# Substitutions in an antibody Fv against a TetR family domain

A lone histidine sat among the arginines and leucines of a mostly helical site on the target, a TetR family transcriptional regulator C-terminal domain-containing protein from Streptosporangiales. All structures and outcomes here were computed, not measured.

Target: MPVAEVAELAARLVHAELREDRRRTLARYELALEATRRPELRALYDARGRHFRRTAVALLAAAGSNDPERHGDRLVAFAEGLMFYALAGAGAEPGLDDLRTAVRDFLNGVLR

Starting Fv: VH: EVKLDETGGGLVQPGRPMKLSCVASGFPFQFFTHNWVRQSPEKGLEWVAQIKAKAYNYETYYSDSVKGRFTISRDDSKSSVYLQMNNLRAEDMGIYYCTSYLGELNYWGQGTLVTVSA VL: DVVMTQTPLSLPVSLGDQASISCRSSQSLLDLFFNERLHWYLQKPGQSPKLLIYKASNRSSGVPDRFSGSGSGTDFTLKISRVEAEDLGVYFCSQDVQLPITFGGGTKLEIK

Numbering runs sequentially along each chain. Binder residues carry VH or VL, and residues without a chain label are the target's. Each variant was built from and compared with the reference, the best design so far, beginning with the starting Fv.

## VL F33Y and VL F34Y

The predicted affinity of the VL F33Y and VL F34Y variant came out behind the reference. VL F33 had rested against R48, while VL F34 touched L31 and made a backbone hydrogen bond to R24. Tyrosine adds a hydroxyl that can be costly to bury, but the variant had no reliable pose to support that explanation. Both phenylalanines stayed.

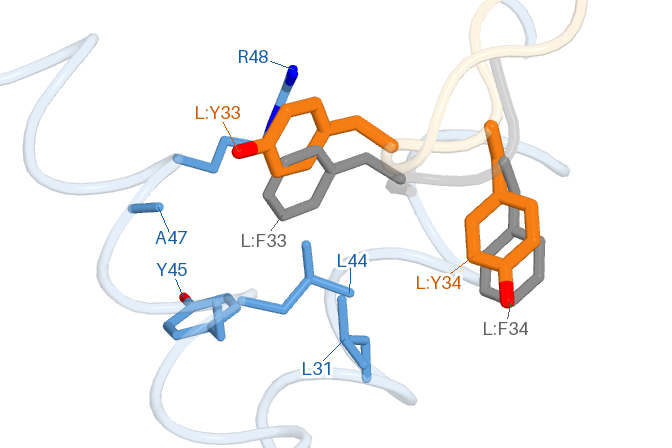
VL F33Y and VL F34Y near L31, Y45 and R48, with old side chains gray, new ones orange and target residues blue. In every panel, a dashed line is a polar contact in that particular model; a bond that most other predictions lack is treated as absent in the text.

## VH Y56Q, VH G103F, VH E104V and VL Y54K

With these four substitutions, the Fv was expected to bind about as avidly as the reference. VH F103 reached L13, H51, F52 and T55, where glycine had only grazed L13, and VH V104 still met A16. However, VH Q56 retained only a hydrogen bond to the histidine, H51, losing the ring's packing there and on R54. VL K54 gave up E20, and VL K55 came near the like-charged R48. Gains and losses may have cancelled, and the reference stood.

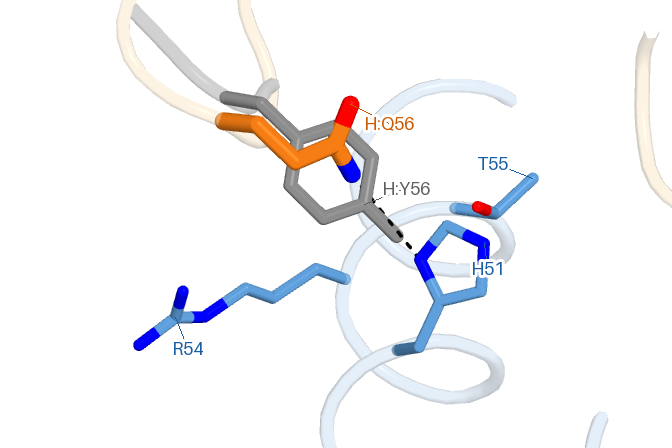
VH Y56Q beside H51, R54 and T55.

## VH P28L, VH F31V and VL E36D

As I read the prediction, this trio was a gain for binding, and it became the reference. VL D36 formed a salt bridge with R24, which the longer glutamate had hardly reached. VH L28 kept L9, and VH V31 kept A58 and L59 while shedding the ring's other contacts. VH Y56 lost some of its hold on H51. The salt bridge was a plausible source of the gain, though no variant isolated it.

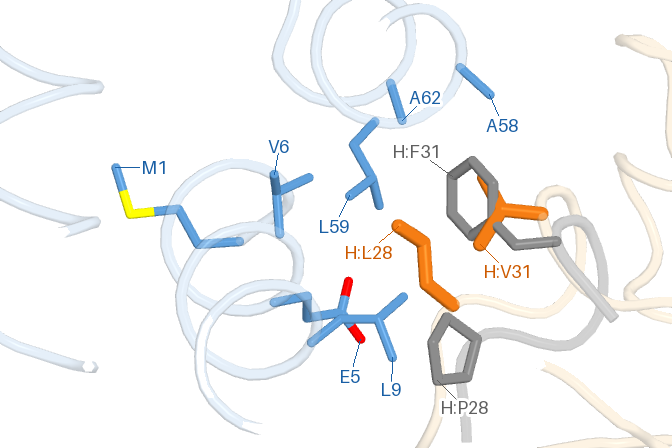
VH F31V and VH P28L near M1, L9, A58 and L59.

## VH L102Q and VL F34G

In a word, the prediction for VH L102Q with VL F34G was worse, and by a wide margin. VH L102 had lain against L9 and L13, a greasy surface ill suited to an amide. Glycine could also have loosened the loop where the VL F34 backbone bonded to R24. No dependable pose emerged to test either idea, and the pair was dropped.

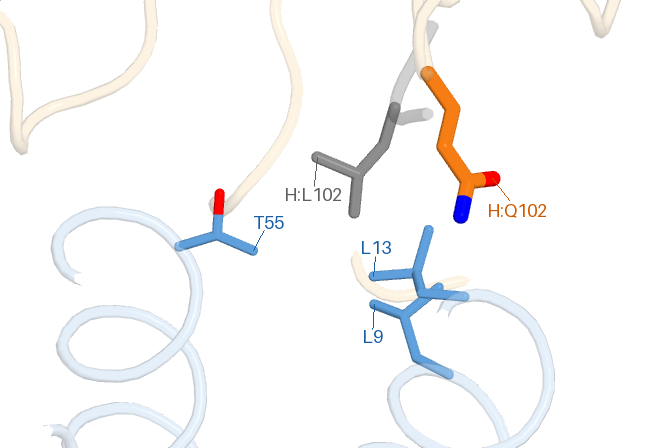
VH L102Q, overlaid on the reference pose, near L9, L13 and T55.

## VH Y56W and VL F34N

Computed affinity decreased with VH Y56W and VL F34N, so neither was kept. The tryptophan still leaned on R54 but lost tyrosine's hydrogen bond to H51. VL N34 merely brushed R24, without the backbone bond, and VH L102 slipped off L9. Either missing bond could have contributed.

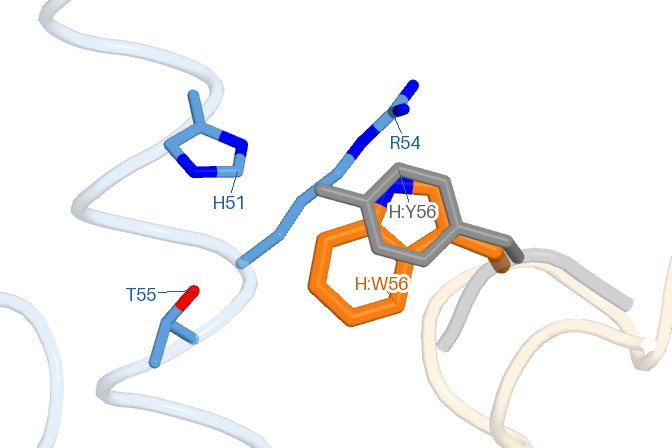
VH Y56W beside H51, R54 and T55.

## VH L28S, VH F32L and VL Y54L

Set against the reference, this variant came out far behind in predicted affinity and was discarded. VH L28 and VH F32 had both covered L9, whereas VL Y54 only skimmed A16 and R19. Smaller side chains may have left L9 exposed, although the complex could not be modelled with confidence.

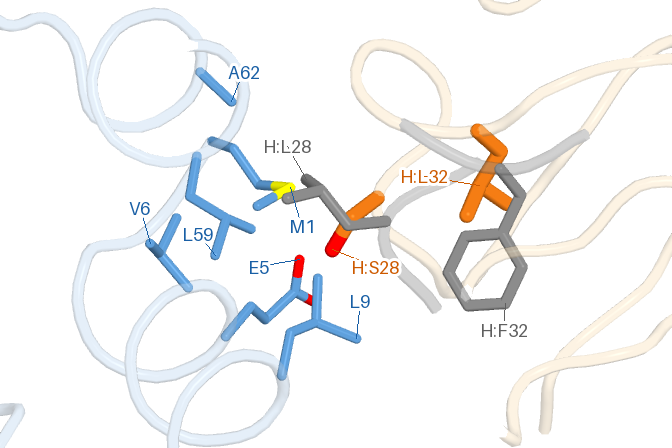
VH L28S and VH F32L near V6, L9 and L59.

## VH A55Q, VH L105F, VL N35H and VL Y54F

The Fv carrying these four was expected to bind more avidly than the reference, and replaced it. VH F105 settled against L9, R12 and L13, a patch that leucine had scarcely reached in the previous reference. VH Q55 made fuller contact with R54 and A58, while both VL positions remained peripheral. Improved VH packing seemed the likeliest reason, but the credit belonged to the set.

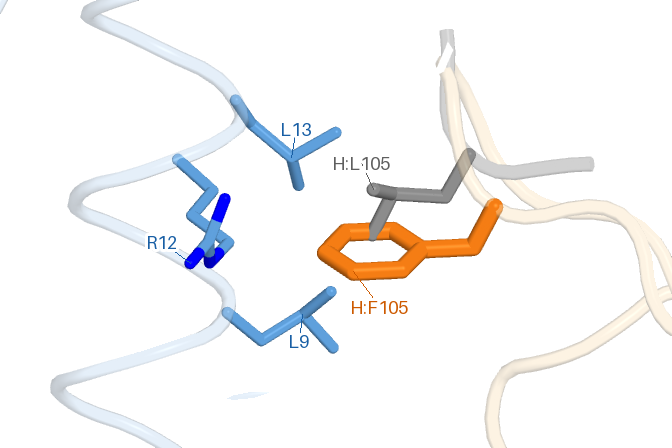
VH L105F beside L9, R12 and L13.

## VH Q55A and VH E104I

To my eye, VH Q55A with VH E104I was a large predicted gain for binding, and both were carried forward. The restored alanine packed against R54, V57 and A58 and made a backbone hydrogen bond to R54, perhaps because a small side chain let the loop approach. VH I104 gave A16 a nonpolar partner.

Elsewhere, VH Q30 met A62, VL L32 met target L31, and VL D31 formed a salt bridge with R48, though a few other contacts lapsed. Alanine had fitted only loosely in an earlier reference, so its snug fit probably depended on the surrounding substitutions.

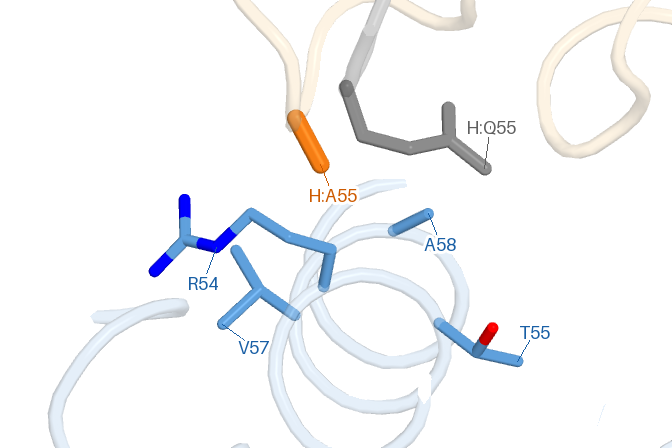
VH Q55A beside R54, V57 and A58.

## VH V31I, VH F105N, VL F34L and VL R37Q

Summed up briefly, this set's modelled binding was much worse, and the reference held. VH N105 lost the ring's packing and only grazed L9, while VH A55 lost its bond to R54. The other substitutions looked milder: VH I31 added L9, VL L34 preserved its predecessor's contacts, and VL Q37 removed a positive charge near R48. That left the asparagine as the main suspect.

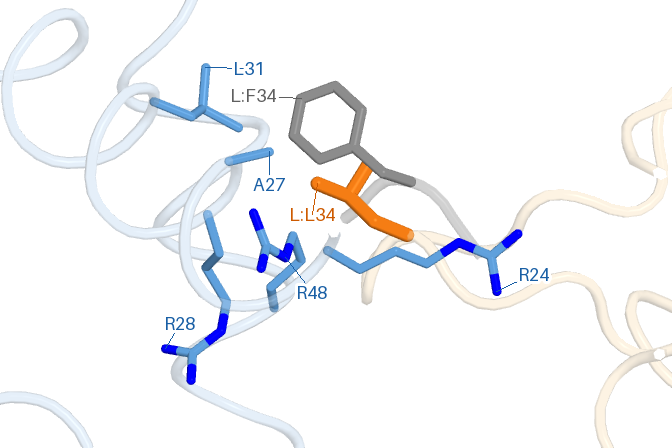
VL F34L beside R24, A27 and R28.

## VH V31F, VH L102Y and VL F33Y

Predicted affinity fell sharply with these three enlargements, and none was retained. VL F33 had been enclosed by R28, L31, Y45, R48, G49 and F52, possibly leaving no room for a hydroxyl. VH V31 had touched A58 and L59, and VH L102 had touched L13. Without a trustworthy pose, crowding remained a guess.

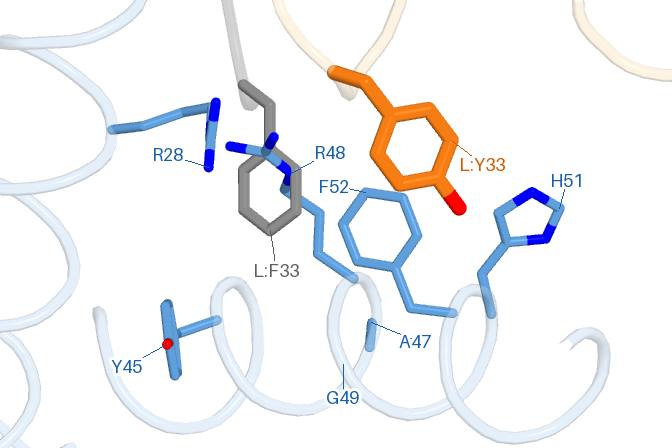
VL F33Y among R28, Y45, R48 and F52.

## VH A55D and VL L32V

The computed affinity of the VH A55D and VL L32V variant came out far behind the reference, which stayed. Aspartate bonded to the backbone of A58 but surrendered R54 and V57. The shorter VL V32 kept only L44, losing L31 and R48. The VL D31 salt bridge also disappeared, and one regained between VL D36 and R24 apparently could not compensate.

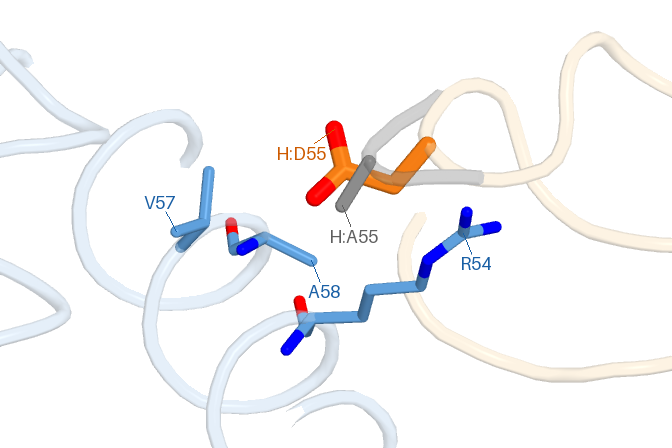
VH A55D beside R54, V57 and A58.

## VH F105W, VL L32E and VL F34Q

This variant was expected to bind far less avidly than the reference and was set aside. Tryptophan may have been too bulky for the L9, R12 and L13 patch. The VL substitutions put polar groups where hydrophobic side chains had covered L31, L44 and A27. No credible pose was available to distinguish these causes.

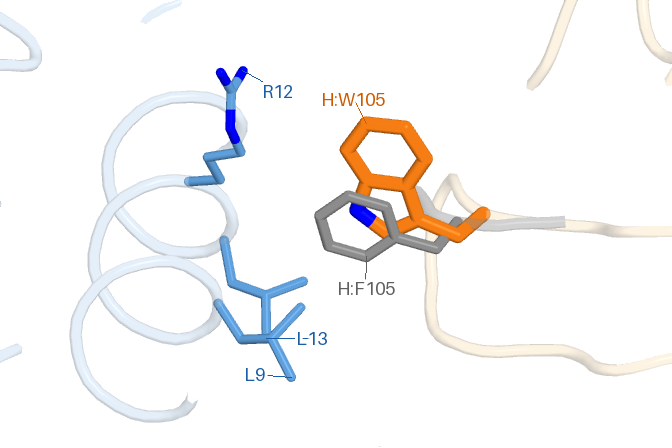
VH F105W, overlaid on the reference pose, near L9, R12 and L13.

## VL D31P and VL N58R

I read VL D31P with VL N58R as a heavy loss for predicted binding, and neither was adopted. Proline removed the salt bridge to R48 and may have reshaped its loop. VL R58 found R19, but VL L32 left target L31, and VH A55 lost its bond to R54, suggesting a shift felt across both chains.

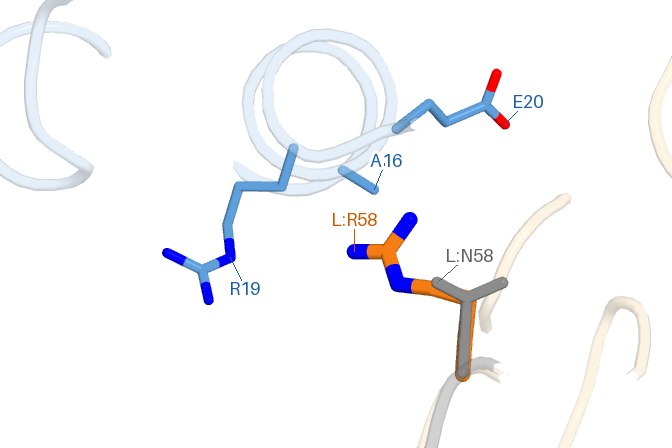
VL N58R near A16, R19 and E20.

## VH L28V, VH I104F, VH F105E and VL H35W

My one-word summary of this prediction was worse, and greatly so. VH E105 traded the ring's packing for a salt bridge with R12, and VH A55 lost its backbone bond and its contacts with V57 and A58. The other three positions kept or extended their contacts. An exposed charge pair was probably a poor replacement for buried hydrophobic surface. The reference remained.

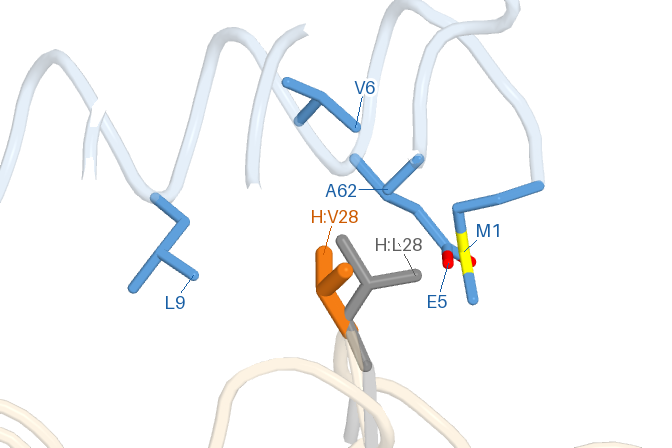
VH L28V near M1, E5, V6 and L9.

## The final design and what the target favored

The best design was the one completed by VH Q55A and VH E104I, with a confidently modelled interface and far better predicted binding than the start. It carried VH P28L, VH F31V, VH E104I and VH L105F, together with VL N35H, VL E36D and VL Y54F.

Final Fv: VH: EVKLDETGGGLVQPGRPMKLSCVASGFLFQVFTHNWVRQSPEKGLEWVAQIKAKAYNYETYYSDSVKGRFTISRDDSKSSVYLQMNNLRAEDMGIYYCTSYLGIFNYWGQGTLVTVSA VL: DVVMTQTPLSLPVSLGDQASISCRSSQSLLDLFFHDRLHWYLQKPGQSPKLLIFKASNRSSGVPDRFSGSGSGTDFTLKISRVEAEDLGVYFCSQDVQLPITFGGGTKLEIK

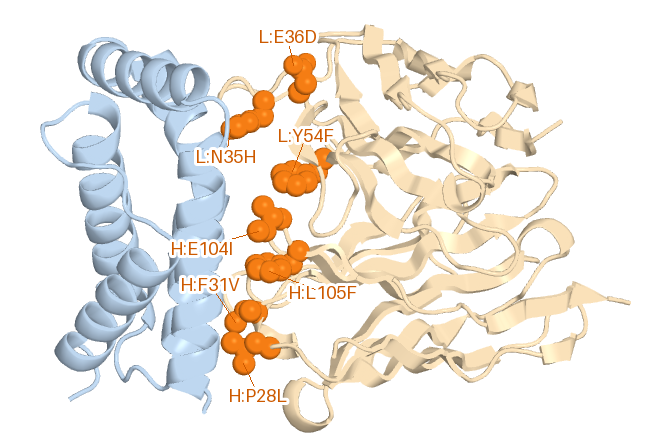
The final complex, with the target pale blue, the binder pale orange and side chains differing from the start as orange spheres.

In VH, the predictions favored hydrophobic cover for L9, L13 and A16, supplied by VH L28, VH L102, VH I104 and the ring of VH F105. Around A58 they favored compact side chains, VH V31 and VH A55. In VL, they favored nonpolar packing from VL L32, VL F33 and VL F34, with an acid at VL D31 facing R48. Salt bridges from VH E59 to R50 and VL K55 to E20 completed the modelled interface.

Because substitutions always came in groups, the warnings were inferences. The predictions argued against polar or oversized residues at VH 102 and VH 105, aspartate at VH 55, proline at VL 31, tyrosine at VL 33, and shortening VL 32 or making VL 32 or VL 34 polar. Overall, they favored charge pairs that accompanied hydrophobic packing over those that replaced it.